# Minibinder variants against an anaerobic ribonucleoside-triphosphate reductase activating protein from Alteromonadales

Target sequence: MVFNCIPPSVVFQEVPNEISLCFSITGCKVGCKGCHSTELWQAENGISLTNQSFMQWLKKYQDLISCVVFFGGEWQPRALIEKLLIAKKFGLKTCLYSGEETDEKAGIKHIDLRIIQHLTFLKTGAWQEALGGLESPITNQIFRNVITGEKLNYLFTRNTFNTPLLTQGASNVAA

Starting binder: SADERYRERLKKFLRHEGVKLSPEILAMIDSLVGNDRELLKAIFEQIRKENGGNFEFQYSLSFQR

Co-folded model of the target and the binder:
Amino acid sequence: MVFNCIPPSVVFQEVPNEISLCFSITGCKVGCKGCHSTELWQAENGISLTNQSFMQWLKKYQDLISCVVFFGGEWQPRALIEKLLIAKKFGLKTCLYSGEETDEKAGIKHIDLRIIQHLTFLKTGAWQEALGGLESPITNQIFRNVITGEKLNYLFTRNTFNTPLLTQGASNVAA
Amino acid sequence: SADERYRERLKKFLRHEGVKLSPEILAMIDSLVGNDRELLKAIFEQIRKENGGNFEFQYSLSFQR
């Protein structure tokens, strides 16, 4: 059983208002039709991401990044939780991009609750070509602050006239 | 403010990576507010124009899983 990633990169738009180090974990079993990231389906692809190597990556970017984002990895909850705990110890926010769906009535059924308790942000919803990603008004995907419960999809649009004025560094609860 | 903290972190990151921040680039960063994704894209395009393509960044909103 391996926990491997594509070599991480710094990203600036995947988690709004954060400078994030992004780890794309290989071995995804979702197999979305029309998926553009097929190299992530083979678990043996990529480089090994141990607790030690993960800490080395975080030290490299210490005081430069504010968040760690994982694309996948929730199918190995123990390994992922260990990384999330390390990131939190470095003072970083945490985010997971998952293809698992959110059920409005039953909550998030297929992601270990202990992963969720260590997240700041969570994206759910599998890629569906007809619906598009987080910038699409018809997307099935939800980007959420897990601590507050707030849906944050509106932060992925360009149109500031549709964005409440109170969202610039503040919650939208006042709207 | 949250915008000021983001702007300073971005400048710090770019300087650490060896990017030269011209007055034009600095003015663009200082105009950056929250979720202005098009301005952020324009900032990186200007950086590439002035510094060459000697660093990597990604613009992706789709997670195809």

All structures and binding effects described here are computed predictions, not measurements.

## Y6T, K12D, R65V

Binder Y6 rests against target N17, E18 and I19. Binder K12 hydrogen-bonds to target D63's backbone and touches L64, while binder R65 meets target F71. Do these changes make the binder less effective?

Result: Yes, it is predicted to be far less effective. The binder shifts, and although V65 gains contacts, T6 only grazes target N17 and D12 loses the hydrogen bond. Threonine may be too short, and aspartate may repel target D63.

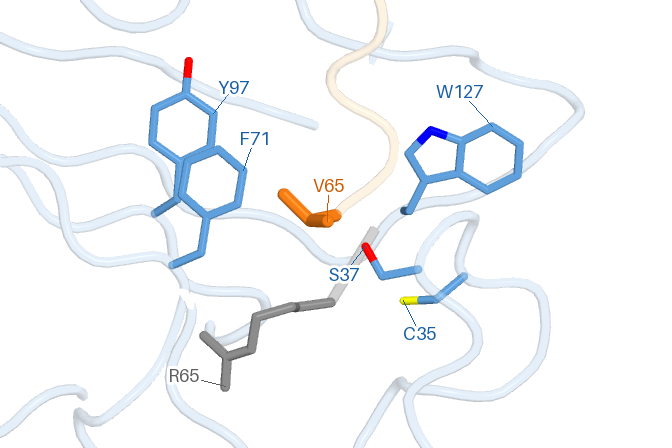
R65V near target F71 and Y97, with the old side chain gray, the new one orange and target residues blue. The close-ups each come from a single predicted structure, whose polar contacts are dashed; the description keeps to bonds found in a majority of the models.

## R9E, E17R, E38K

Binder R9 lies along target I19 and L64 to S66, hydrogen-bonding to I65's backbone. Binder E17 skims target Y61, and binder E38 has no stable contact. Good idea or bad idea for binding?

Result: Bad idea; predicted binding drops sharply. R17 forms a salt bridge with target E14, but the binder moves and E9 touches only target V10 and L64. A short acid probably suits this largely hydrophobic patch poorly.

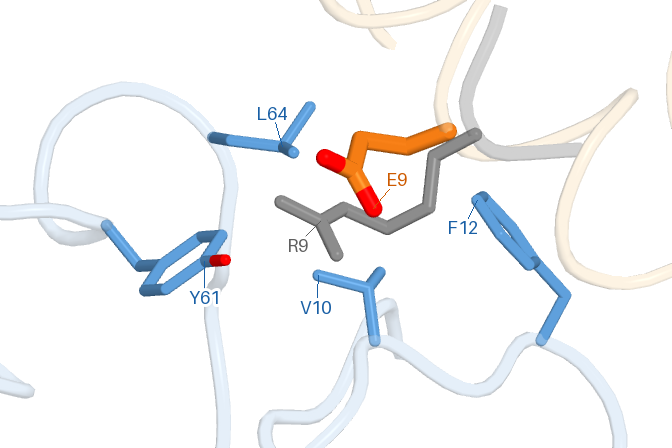
R9E with target V10 and L64.

## G34D, R37K, R65P

Binder G34 brushes target N17, binder R37 hydrogen-bonds to target Q13 and touches F156, and binder R65 meets target F71. Tighter or looser binding?

Result: Neither, really, in the prediction. In a shifted pose, D34 and P65 contribute little contact. K37 stays against target Q13 and pairs with E135, perhaps offsetting the lost hydrogen bonds. The starting design remains the running best.

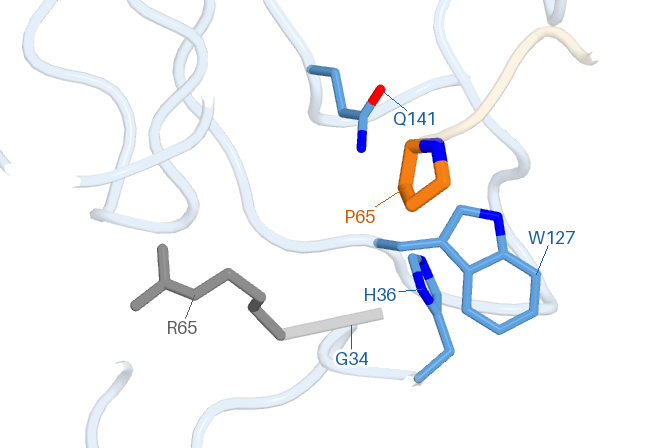
R65P near target W127 and Q141.

## K12V, Y59R, Q64E

Binder K12 contacts target D63 and L64, and binder Y59 leans on target Q13. Binder Q64 hydrogen-bonds to target H36 and touches W127. Is this variant predicted to be the better binder?

Result: No, it is predicted comparable and is set aside. All three positions lose most or all of their contact. The repositioned binder gains contacts with target N17 and Q13, which may compensate.

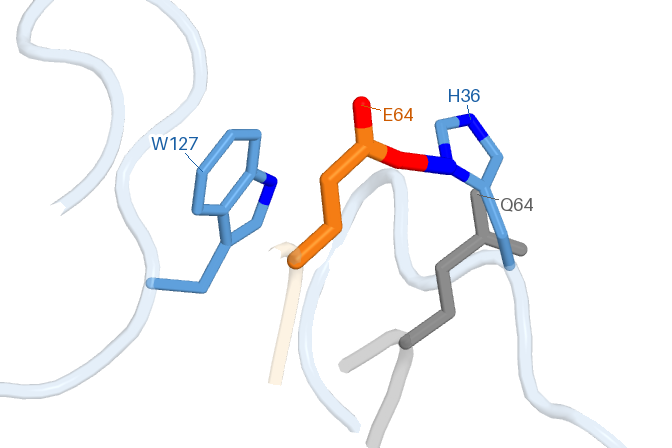
Q64E beside target H36 and W127.

## Y6M, R9L, L61R

Binder Y6 and R9 flank target I19, and binder L61 touches target E135 and F156. Are these changes harmful or helpful to the complex?

Result: Neither; they are predicted to be roughly neutral and are not kept. The pose moves and R61 finds no lasting partner. M6 retains tyrosine's contacts and L9 still covers target I19 and L64, suggesting that nonpolar bulk is enough here.

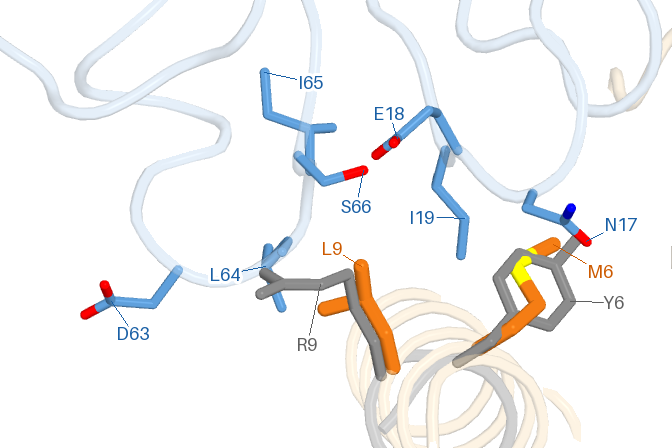
R9L and Y6M around target N17, E18, I19 and L64.

## K41E, L61K, F63R

Binder K41 grazes target Q13, binder L61 touches target E135 and F156, and binder F63 skims target Y97, W127 and Q141. What do these changes do to binding?

Result: They enhance predicted binding, making this the running best. K61 lies against target V11, E14, C22 and F71, with a backbone hydrogen bond to E14. R63 meets target W127, and E41 just reaches target R158. Better seating of the binder's tail and a more complementary charge at 41 could both contribute.

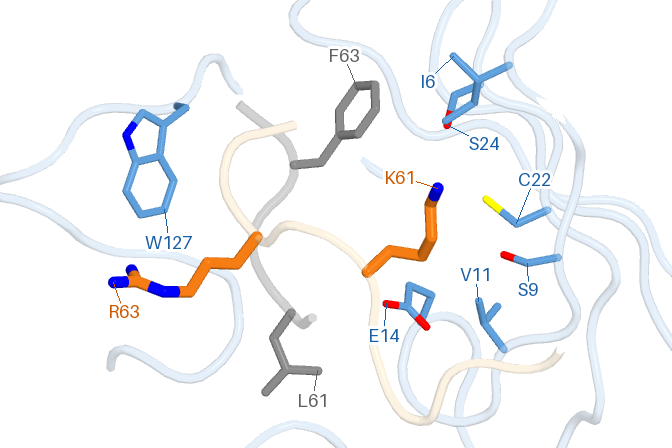
L61K and F63R with target V11, E14, C22 and W127.

## K12V, D36E, E41R

Binder K12 contacts target D63 and L64. Binder D36 and E41 lightly touch target N162 and R158, respectively. Do these changes render the binder less effective?

Result: Yes, predicted binding weakens. The binder shifts, V12 and E36 make only glancing contact, and R41 has no stable partner. Since K12V appeared in a neutral variant, repulsion between R41 and target R158 is a likelier cause.

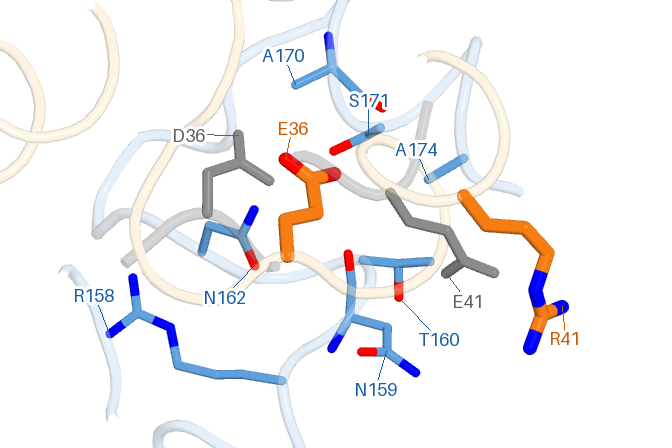
D36E and E41R near target R158 and N162.

## N35V, E41D, Q64F

Binder N35 touches target P16 and hydrogen-bonds to L155's backbone. Binder E41 grazes target R158, and binder Q64 rests on target W127. Good idea or bad idea?

Result: Good idea; predicted affinity rises, and this becomes the running best. V35 nestles among target P16, N17 and L155, F64 meets target Q13 and F156, and D41 forms a salt bridge with target R158. The charge pair and the added nonpolar contact are both plausible reasons.

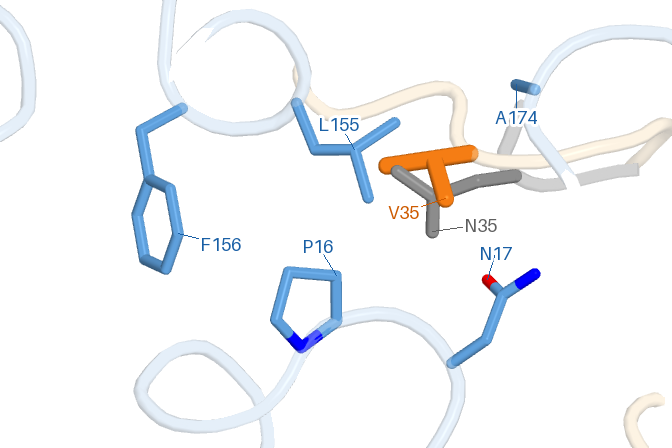
N35V among target P16, N17 and L155.

## L39Y, Y59F, S60Y

Binder L39 has no regular partner, binder Y59 covers target F12 and Q13, and binder S60's backbone hydrogen-bonds to that Q13. Tighter or looser?

Result: Looser, the prediction says. Y60 reaches target Q13, E14 and Y97, but the binder moves and neither Y39 nor F59 engages. The new bulk at 60 or the missing hydroxyl at 59 may unseat the loop.

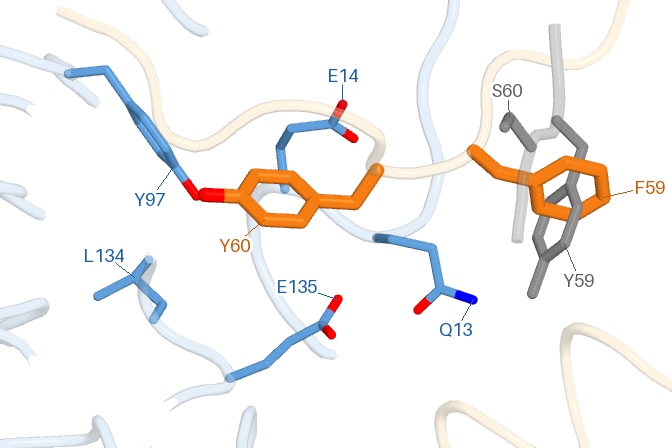
S60Y and Y59F near target Q13, E14 and Y97.

## V33I, F44Y, F57Y

Binder V33 makes no consistent contact. Binder F44 and F57 both press against target F12, with F57 also reaching V10. Is this variant predicted to bind better?

Result: No, it is predicted much worse. In the altered pose, I33 skims target N162 and V173. Y44 keeps target F12, but Y57 leaves it and only brushes Q13. Hydroxyl groups may be costly to bury in this hydrophobic cluster.

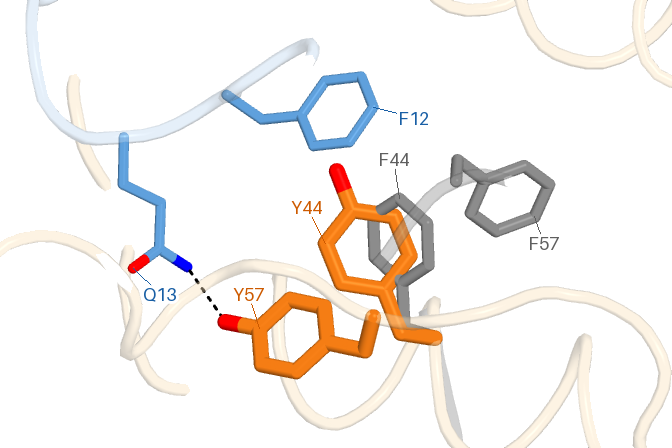
F57Y and F44Y with target F12 and Q13.

## L10R, D36E, A42F

Binder L10 sits against target F12 and I19, while binder D36 and A42 have no lasting target contacts. Harmful or helpful?

Result: Very harmful, by prediction. No reliable pose emerges, so the new contacts are unknown. Placing arginine's charge between two hydrophobic target residues is a plausible cause.

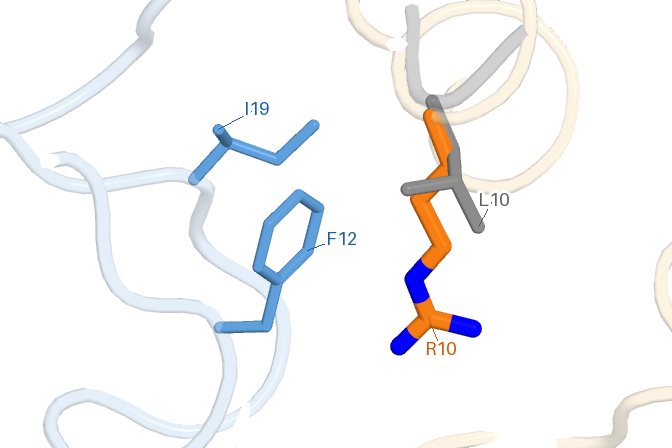
L10R with target F12 and I19.

## L39F, F44I, Y59I

Binder L39 makes no stable contact, binder F44 touches target F12, and binder Y59 touches target F12 and Q13. What happens to binding?

Result: Predicted binding is severely impaired. F39 stays unengaged, while I44 and I59 keep their predecessors' partners and I59 adds backbone hydrogen bonds. These contacts do not explain the drop, though the binder shifts and its residues 34 and 35 lose target N17.

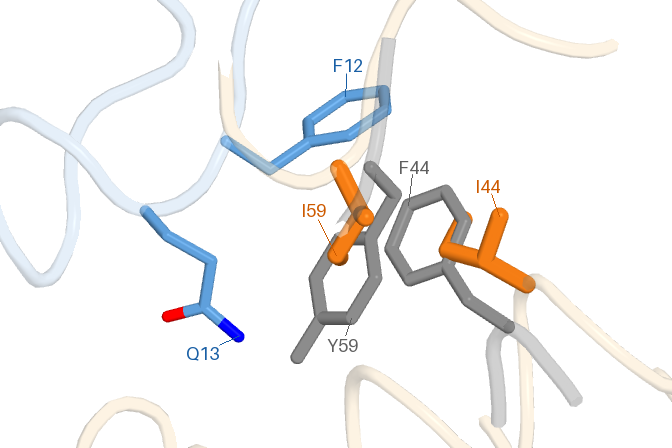
Y59I and F44I beside target F12 and Q13.

## L10Q, L40H, R63Y

Binder L10 contacts target F12 and I19, binder L40 grazes target F12, and binder R63 now lacks a steady partner. Do these changes make the binder less effective?

Result: Yes, far less effective in the model. Q10 loses target I19, H40 meets target Q13, and Y63 skims target H36 and S37. Binder R9 slips off target L64 and I65 as the pose changes. Polar replacements for the leucines probably weaken the hydrophobic cluster.

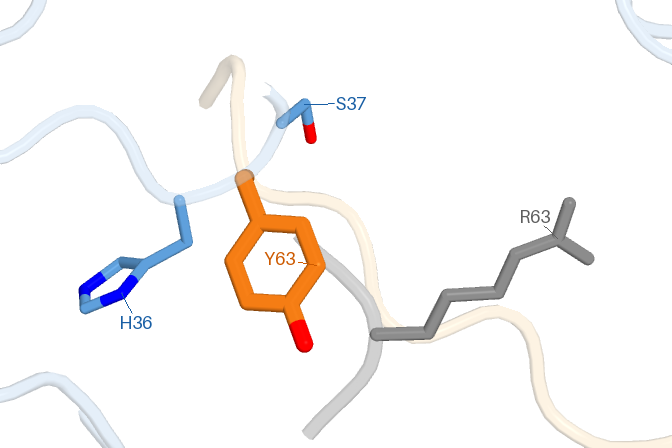
R63Y near target H36 and S37.

## L39M, L40F, F44M

Binder L39 has no steady partner, while binder L40 brushes target F12 and binder F44 rests against it. Good idea or bad idea?

Result: Bad idea; predicted binding drops. F40 reaches target F12 and Q13, but neither methionine holds a contact, and the displaced binder's R9 loses target L64 and I65. The larger residue at 40 may crowd out its neighbors.

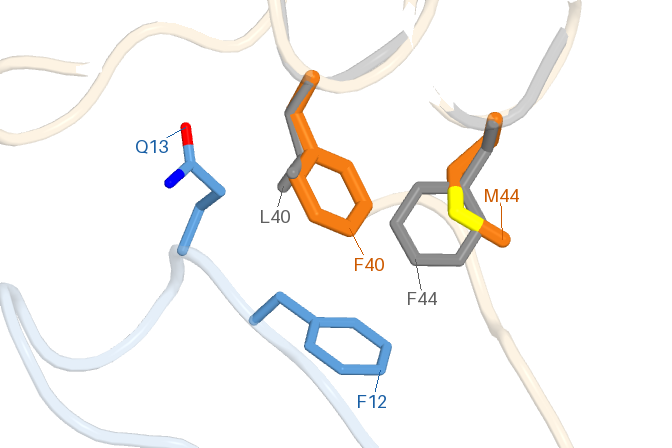
L40F and F44M near target F12 and Q13.

## E38Y, L40Y, Y59Q

Binder E38 now lies along target R158 to T160, hydrogen-bonding to the backbones of N159 and T160. Binder L40 grazes target F12, and binder Y59 covers target F12 and Q13. Tighter or looser?

Result: Much looser, as modelled. The binder shifts, Y38 retains only target R158, and Y40 meets target F12 and Q13 while Q59 disengages. Lost hydrogen bonds and crowding at 40 may both matter.

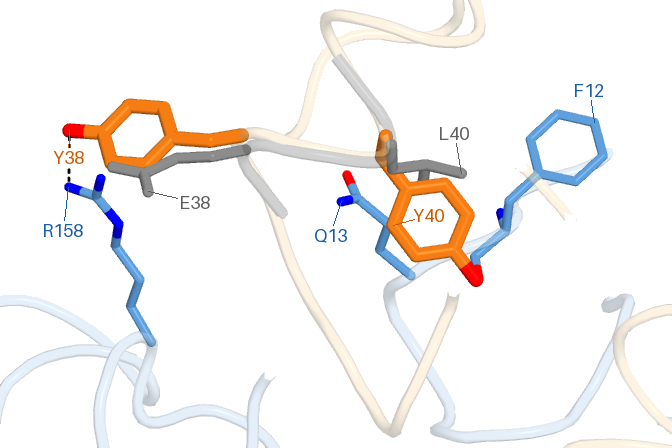
E38Y and L40Y with target R158, F12 and Q13.

## V35N, R63F, F64Q

Binder V35 touches target P16, N17 and L155, binder R63 has no stable partner, and binder F64 meets target Q13 and F156. Is this variant predicted to be the better binder?

Result: No, it is predicted comparable, so the running best stands. N35 hydrogen-bonds to target L155's backbone, Q64 returns to target W127, and F63 takes over target Q13 and F156. Either phenylalanine seems able to fill that site. The tie also hints that the retained D41 matters more than V35.

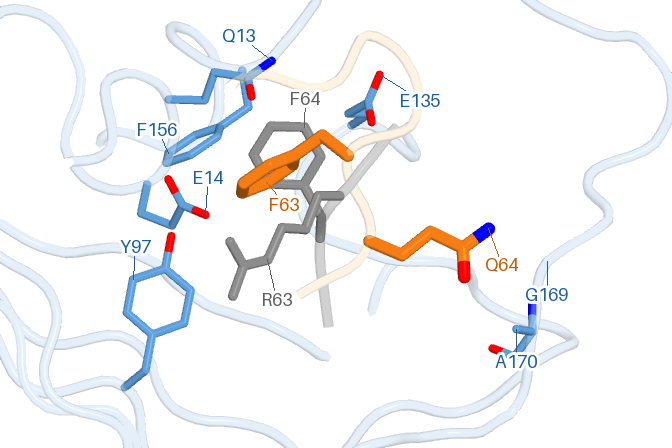
R63F and F64Q near target Q13, E14 and F156.

## What the predictions favor

The best design carries N35V, K41D, L61K, F63R and Q64F, and is predicted to bind better than the start, with a confidently modelled interface.

Final binder: SADERYRERLKKFLRHEGVKLSPEILAMIDSLVGVDRELLDAIFEQIRKENGGNFEFQYSKSRFR

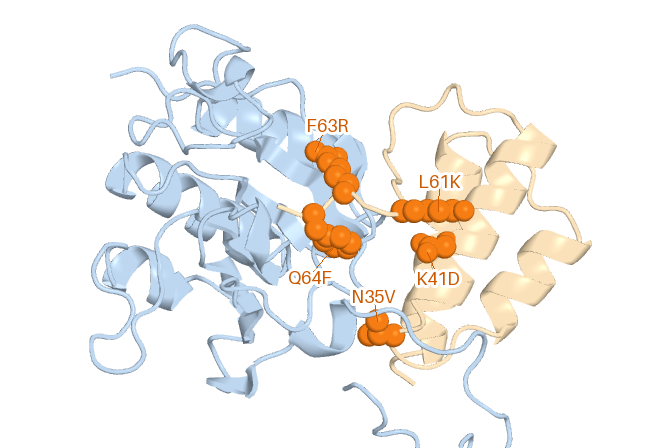
The final complex, with the target pale blue, the binder pale orange and changed side chains as orange spheres.

Because changes came in groups, each position's preference is an inference. The predictions favor a hydrophobic cluster around target V10, F12 and I19, supplied by binder L10, F13, F44 and F57, with Y59 alongside. Binder positions 6 and 9 suit side chains with substantial nonpolar surface, such as tyrosine or methionine at 6 and arginine or leucine at 9.

Near target R158 to T160, acids are favored: binder D41 for the salt bridge and E38 for hydrogen bonds to the backbone. A phenylalanine at binder 63 or 64 can cover target Q13 and F156. Binder K61 and R63 make no steady contacts in the final complex, so their role is uncertain.

The predictions argue against polar residues at binder 10, an acid at 9, a positive charge at 41, rings at 40 and replacements for F44 or F57.